# Mutating a minibinder against LSm3

A phenylalanine on a strand of LSm3, a protein associated with U6 snRNA, is the most distinctive residue of this site. Two helices of the 91-residue starting binder close around it, while the binder's tail pairs with a nearby strand. All structures and outcomes here are computational predictions, and none comes from an assay.

Target sequence: MTDVDTSGGSEPLDLIGLSLNENVFVKLRGGRELYGLLHAYDIHCSMVLGNVEETVFEYVEGSPKLEARKKKSEMLFVRGDSVILVTSNPPKRP

Starting binder: SERALRVLRRHLLELWQEYKDDPEAMVQILTLHFMVLRNRVSGIESREEAVEFLREVLEEAGVSEEEMEEFFRRMEEMIERGEVFYRRRPQ

Backbone model:
């Protein structure tokens, strides 16, 4: 694939392709959540994100509840086997 | 920019260390970051410049010339087969 943003139109990956160069929400195994710019991805759903805000849920001393911590990265590689969900419409939180 | 390239170099070196025993992951990492370098990073204006940057990182990571040649060949195959997807940066 050269400069075009699609190839092989019969795969679910075509929907992810509509989000290229857009911010996406990515849910990873283990409860990690990412929000960042989708630069590129492959047929295994491995991807490179930019300007990433990662949300990690963890217990904080003195609190009985999980608390969300935000972590920022300028670039992040995500292995496709870790990906549960990719969407340009972030889910509402309960 | 020069700062973006320095950040990317360090990030790639860390990835290579993490995935050194997984050649398929290393090819995926190489290929996706080639696309990022070529299309999303100012200061890289050609395919040749992106390849040179990646070669320098792989050399720093201790990848042999023989391994490097194989990784680039597999990268080219992924691209030719349409297995990686990207979009040019909007003007």
């Amino acid at each position: 694939m050269t400069d075009v943003d699609t190839s092989g139109g019969s795969e679910p990956l075509d929907l992810i392709g509509l989000s290229l160069n857009e911010n996406v929400f990515v849910k990873l195994r283990g409860g990690r959540e990412l929000y960042g710019l989708l630069h590129a991805y492959d047929i295994h759903c491995s991807m490179v994100l930019g300007n990433v805000e990662e949300t990690v849920f963890e217990y904080v001393e003195g609190s009985p509840k999980l608390e969300a911590r935000k972590k920022k990265s300028e670039m992040l590689f995500v292995r496709g086997d870790s990906v549960i969900l990719v969407t340009s419409n972030p889910p509402k939180r309960p | 920019s020069e700062r973006a390239l320095r950040v990317l170099r360090r990030h790639l070196l860390e990835l290579w260390q993490e995935y050194k025993d997984d050649p398929e992951a290393m090819v995926q990492i190489l290929t996706l970051h080639f696309m990022v370098l070529r299309n999303r990073v100012s200061g890289i204006e050609s395919r040749e410049e992106a390849v040179e940057f990646l070669r320098e990182v792989l050399e720093e990571a201790g990848v042999s010339e023989e391994e490097m040649e194989e990784f680039f060949r597999r990268m080219e195959e992924m691209i030719e087969r349409g297995e990686v997807f990207y979009r040019r940066r909007p003007q």

Each round mutates the best design so far and is compared with it.

## 1. Glu80 to Gln and Arg88 to Lys

Binder Glu80, in helix 4, grazes target Met1, and Arg88, in the tail, forms a salt bridge with target Asp3. The pair is predicted to be neutral and is not kept. Gln80 has no steady contact and Lys88 only brushes target Asn21, so the bridge appears dispensable.

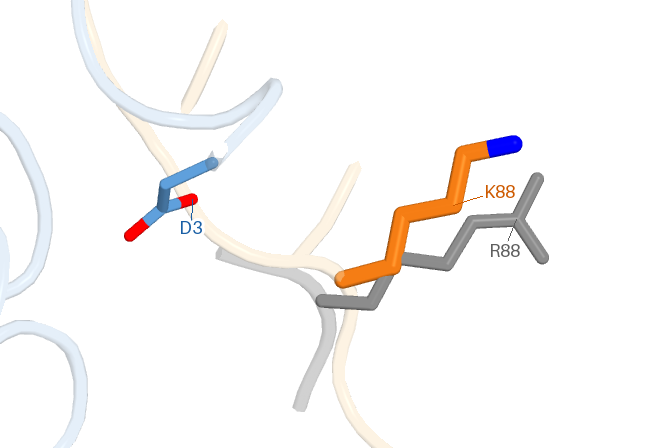
Arg88 to Lys beside target Asp3, with the old side chain gray, the new one orange and target residues blue. Here and below, any dashes link polar atoms that lie close in one sampled model; some don't hold up in repeat predictions, and the text doesn't count them.

## 2. Leu8 to Ile and Gln28 to Arg

Leu8, in helix 1, rests against target Met75, while Gln28, in helix 2, hydrogen-bonds to target Ser46. This variant outperforms the starting binder in silico, and both mutations are carried forward. Ile8 keeps the Met75 contact, and Arg28 instead packs against and hydrogen-bonds to target His44. Reaching that loop may help, but neither mutation is tested alone.

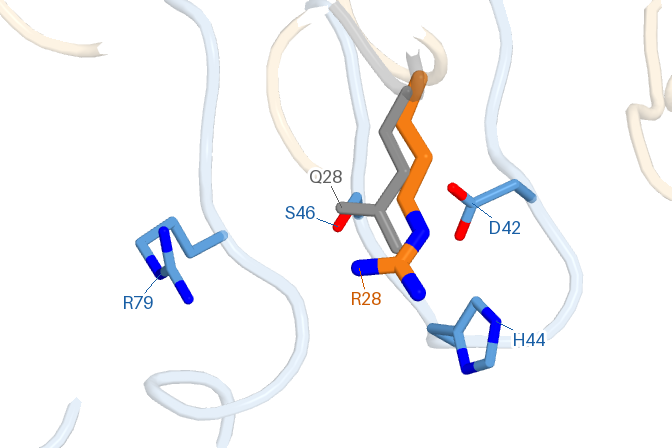
Gln28 to Arg with target Asp42, His44, Ser46 and Arg79.

## 3. Ile29 to Leu and Val36 to Leu

In helix 2, Ile29 touches target Phe77, and Val36 touches target His39 and Val48. The combination is predicted to be strongly deleterious. Leu29 still meets Phe77, while Leu36 exchanges Val48 for target Met75. Both positions remain hydrophobic, which suggests that shape matters at one or both.

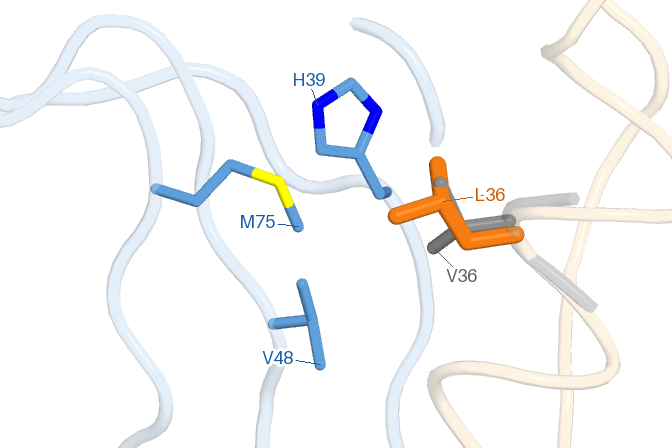
Val36 to Leu with target His39, Val48 and Met75.

## 4. His11 to Phe and Ile79 to Val

His11, in helix 1, lies against target Met75, Leu76 and Phe77. Ile79, in helix 4, has no steady target contact. In silico, the variant underperforms by a wide margin. Phe11 touches the same three residues and Val79 none, but binder Ile8 loses Met75. A ring with no polar group may suit this strand poorly, or the smaller valine may loosen the binder's own packing.

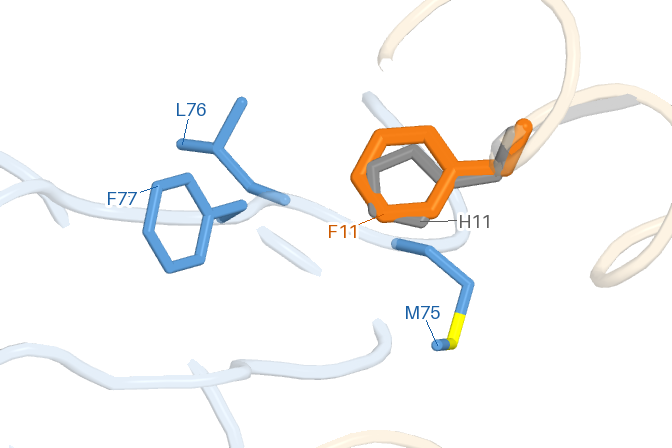
His11 to Phe with target Met75, Leu76 and Phe77.

## 5. Leu32 to Val and Gly82 to Tyr

Leu32, in helix 2, sits among target Ala40, Tyr41, Ser46, Met47, Val48 and Phe77. Gly82, in the tail, skims target Ile43. Together the mutations are predicted to be highly deleterious. Val32 gains target Asp42 but loses Ala40, Ser46 and Met47, while Tyr82 still only skims Ile43. The shorter valine probably underfills the site, though the tyrosine may contribute.

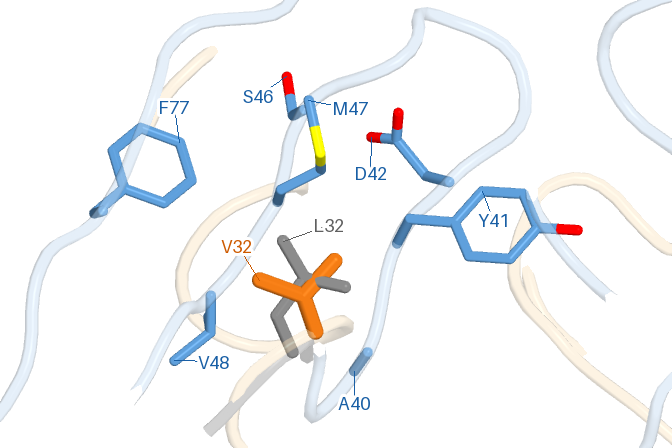
Leu32 to Val with target Ala40, Tyr41, Asp42, Ser46, Met47, Val48 and Phe77.

## 6. Phe85 to Tyr and Tyr86 to Asn

The tail's Phe85 forms a backbone hydrogen bond with target Tyr41 and packs against Tyr41, Asp42 and Ile43. Tyr86 touches the target only lightly. The predicted effect is neutral, and neither mutation is retained. Tyr85 reproduces the phenylalanine's contacts, probably because the ring is preserved, and Asn86 stays peripheral.

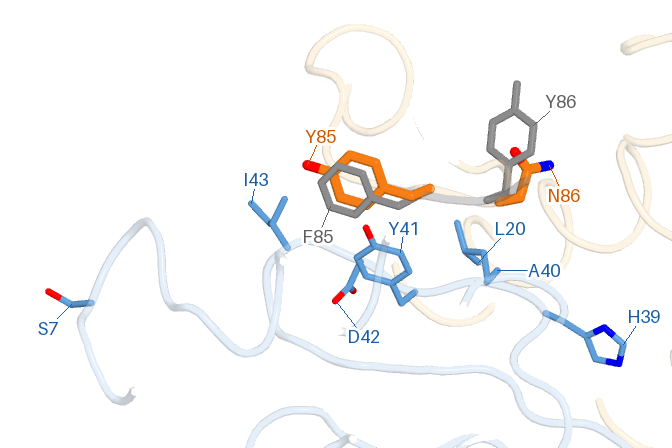
Phe85 to Tyr and Tyr86 to Asn near target Leu20, Tyr41, Asp42 and Ile43.

## 7. Arg40 to Asp and Gly82 to Asp

Arg40, in helix 2, hydrogen-bonds to target Asn21 and His39, and Gly82 grazes target Ile43. The variant performs about as well in silico and is set aside. Asp40 has no steady contact, and Asp82 remains marginal. Binder Asn39 now hydrogen-bonds to Asn21 and the His39 backbone, which may compensate for the lost arginine.

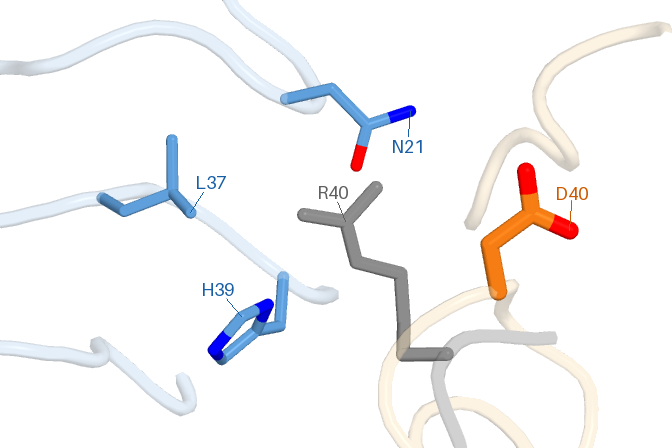
Arg40 to Asp with target Asn21, Leu37 and His39.

## 8. Ile29 to Val and Leu32 to Phe

Both residues contact target Phe77, and Leu32 also spans the target strands carrying Tyr41 and Val48. A large deleterious effect is predicted. Val29 keeps Phe77, while Phe32 trades target Ala40 for Asp42. Binder Arg28 and Val36 also stop packing against target His44 and Val48, respectively. The bulky ring may push helix 2 out of place, although the smaller Val29 could share responsibility.

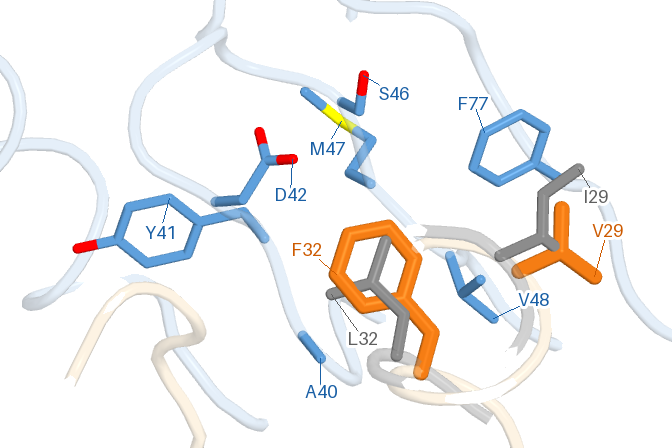
Leu32 to Phe and Ile29 to Val with target Ala40, Tyr41, Val48 and Phe77.

## 9. Tyr19 to Asp and Phe85 to Asp

Tyr19, in helix 1, lies against target Phe77 and Arg79, while Phe85 covers target Tyr41, Asp42 and Ile43. This design underperforms severely in silico. Asp19 forms a salt bridge with Arg79 but leaves Phe77. Asp85 keeps the backbone bond and packing with Tyr41 but loses its other partners. The new ion pair apparently cannot offset removing both aromatic surfaces.

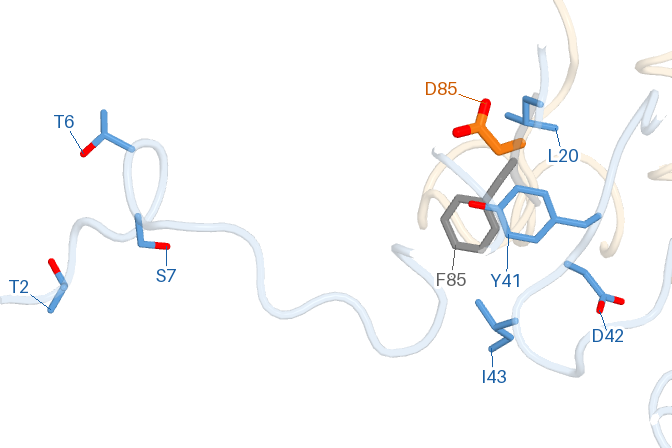
Phe85 to Asp with target Tyr41, Asp42 and Ile43.

## 10. His11 to Gln and Arg40 to Gln

His11 contacts target Met75, Leu76 and Phe77, and Arg40 hydrogen-bonds to target Asn21 and His39. These mutations are predicted to be neutral and are not adopted. Gln11 loses Phe77 but hydrogen-bonds to the Leu76 backbone, so a polar group may substitute for some ring packing. Gln40 retains the Asn21 bond and still rests on His39.

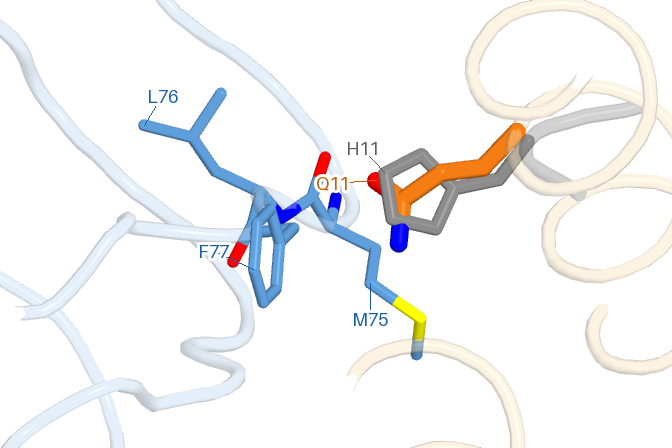
His11 to Gln with target Met75, Leu76 and Phe77.

## 11. Leu15 to Met and Tyr19 to Phe

Both helix 1 residues press against target Phe77, and Tyr19 also reaches target Arg79. The variant underperforms in silico. Met15 and Phe19 keep the same partners, so the contacts do not explain the decline. The more flexible methionine or the missing hydroxyl could be responsible.

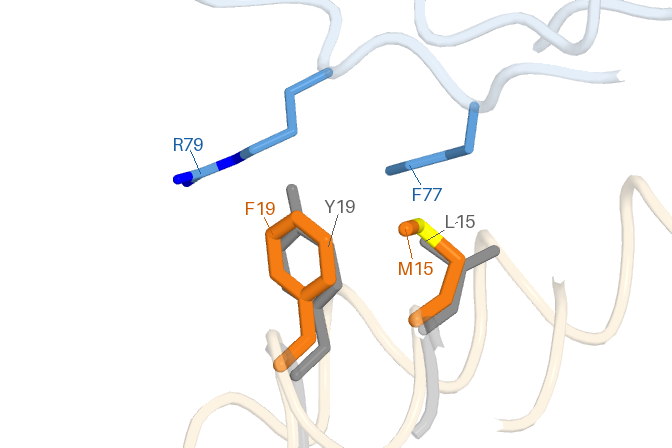
Tyr19 to Phe and Leu15 to Met with target Phe77 and Arg79.

## 12. Arg3 to Glu and Tyr86 to Asp

Arg3, in helix 1, forms a salt bridge with target Glu74, while Tyr86 makes only glancing contacts. The prediction is neutral, and the pair is dropped. Glu3 places a like charge near Glu74, and Asp86 stays peripheral. The original bridge may count for little, or a new one between binder Arg88 and target Glu22 may compensate.

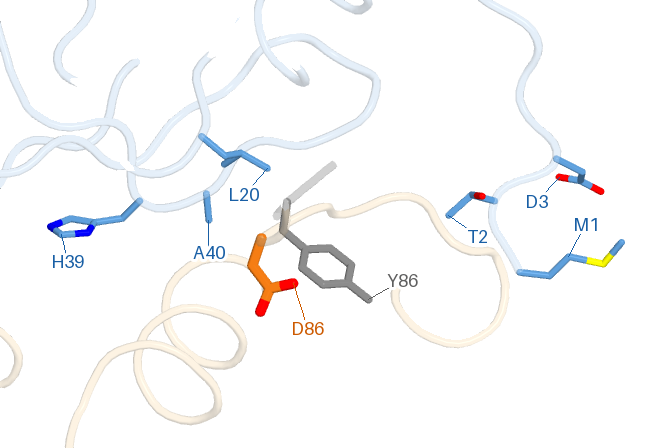
Tyr86 to Asp with target Asp3, Leu20, His39 and Ala40.

## 13. Arg87 to Tyr and Arg89 to Met

In the tail, Arg87 packs against target Val4 and Leu20 and hydrogen-bonds to Gly17 and Asn21. Arg89 brushes Asn21. In silico, the variant is on a par with the best design so far, which stays in place. Tyr87 rests on Leu20 and Asn21 without those bonds, and Met89 has no steady contact. Neither positive charge seems essential.

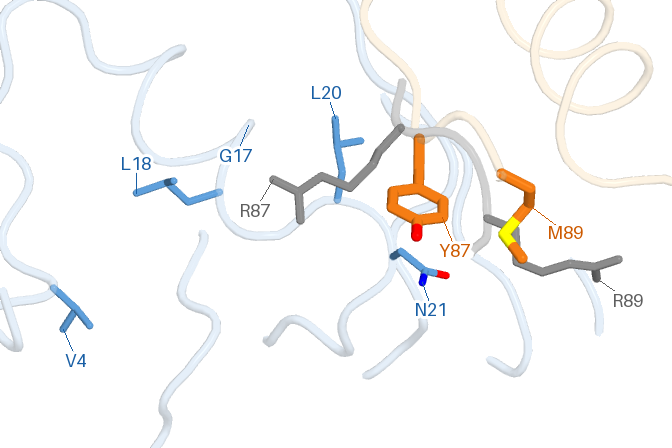
Arg87 to Tyr and Arg89 to Met with target Val4, Gly17, Leu20 and Asn21.

## 14. Ile29 to Asp and Met78 to His

Ile29 sits against target Phe77, and Met78, in helix 4, against target Asp42. The result is predicted to be strongly deleterious. Asp29 remains on Phe77, while His78 has no steady contact. Binder His11 loses target Met75 and Leu76, and binder Leu15 loses Phe77. A carboxylate in this hydrophobic cluster plausibly unsettles helix 1, though His78 may also contribute.

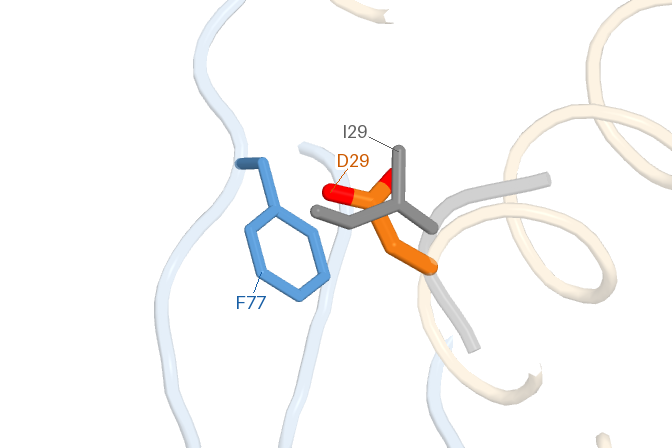
Ile29 to Asp beside target Phe77.

## 15. Arg88 to Pro

In the best design so far, the tail's Arg88 only grazes target Asn21. The mutation is predicted to be neutral and is not kept. Pro88 makes the same faint contact, consistent with a position that adds little to the interface.

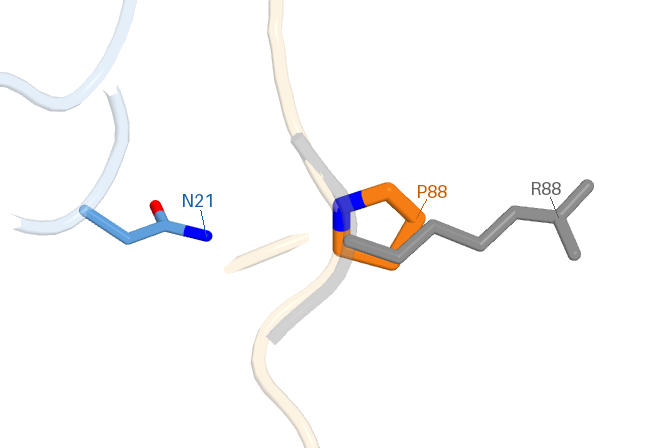
Arg88 to Pro beside target Asn21.

## 16. Asp22 to Glu

Asp22, in the loop between helices 1 and 2, forms a salt bridge with target Arg79. Lengthening it makes no appreciable difference in silico, so aspartate stays. Glu22 preserves the bridge, suggesting that either acid can reach the flexible arginine.

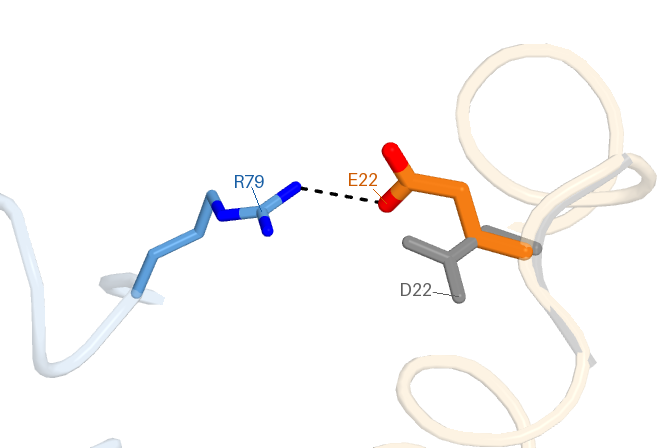
Asp22 to Glu beside target Arg79.

## 17. Arg28 to Glu

Binder Arg28 packs against and hydrogen-bonds to target His44. The charge reversal is predicted to be beneficial and is carried forward. Glu28 still rests on His44, hydrogen-bonds to target Ser46 and forms a salt bridge with target Arg79, despite the like charge of target Asp42 nearby. Binder Ala25 replaces Tyr19 in packing against Arg79. Removing a positive charge near that arginine may account for the gain.

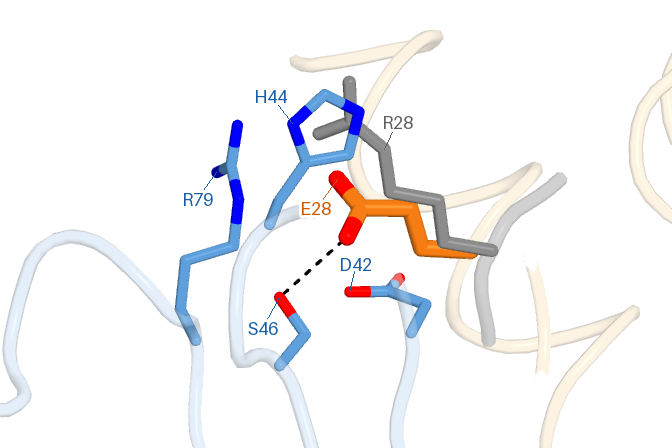
Arg28 to Glu with target Asp42, His44, Ser46 and Arg79.

## 18. Glu28 to Thr

Glu28 engages target His44, Ser46 and Arg79 and lies close to Asp42. Its replacement is predicted to be neutral, and glutamate is retained. Thr28 gives up those contacts and packs against target Phe77 instead. The salt bridge therefore seems optional, perhaps offset by the new packing and relief from repulsion by Asp42.

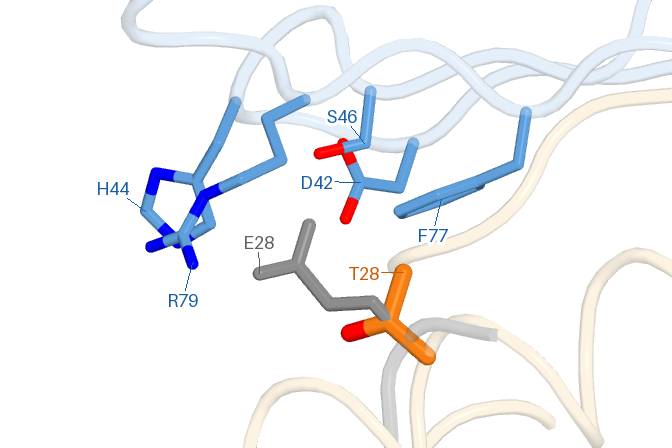
Glu28 to Thr with target Asp42, His44, Ser46, Phe77 and Arg79.

## 19. His11 to Tyr and Ser42 to Pro

His11 now touches target Met75 and Leu76, while binder Ser42, in a loop, has no steady target contact. The variant outperforms in silico, and both mutations are kept. Tyr11 preserves the packing and hydrogen-bonds to the backbone of target Phe77, a bond that the Phe11 side chain could not make. Binder His33 also regains target Val48 and Phe77. Pro42 stays off the target but may stiffen its loop, so the credit cannot be assigned to tyrosine alone.

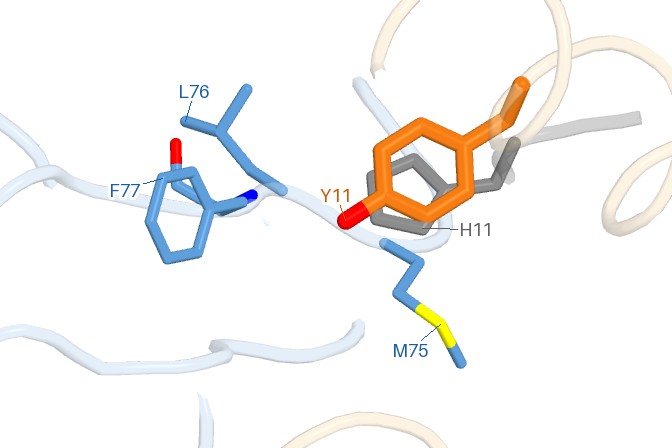
His11 to Tyr with target Met75, Leu76 and Phe77.

## The final design and what the target favors

The round 19 design is the best overall. It carries Leu8 to Ile, His11 to Tyr, Gln28 to Glu and Ser42 to Pro, and it far outperforms the starting binder in silico, with a confidently predicted interface.

Final binder: SERALRVIRRYLLELWQEYKDDPEAMVEILTLHFMVLRNRVPGIESREEAVEFLREVLEEAGVSEEEMEEFFRRMEEMIERGEVFYRRRPQ

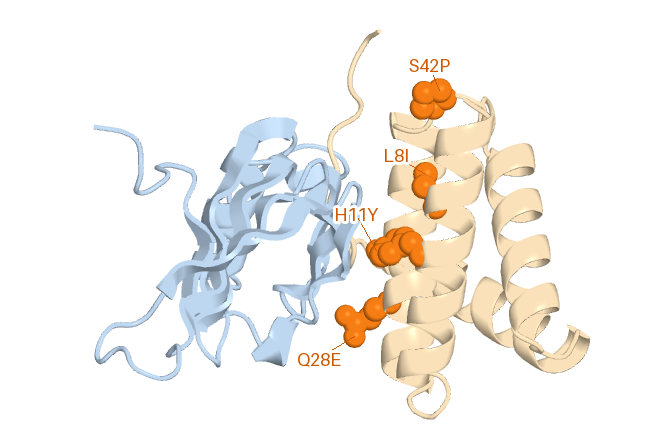
The final complex, with the target pale blue, the binder pale orange and side chains that differ from the start as orange spheres.

The predictions favor a closely fitted hydrophobic cluster around target Phe77 and Val48, built from binder Leu15, Tyr19, Ile29, Leu32 and Val36. Every variant altering these positions underperforms, although each carries two mutations. Resizing these side chains or making them acidic is best avoided.

Along target Met75 to Phe77, the models favor an aliphatic residue at binder position 8 and a side chain at position 11 that both packs and hydrogen-bonds, such as tyrosine. Near target Arg79, they accept either acid at binder position 22 and prefer glutamate to arginine at position 28, where threonine does about as well as glutamate.

In the tail, the predictions support keeping the backbone pairing with target Tyr41 and Ile43, with an aromatic ring at binder position 85. Binder positions 3, 40 and 86 to 89 appear tolerant. Charged contacts at these edges are predicted to matter less than the fit around the target's Phe77.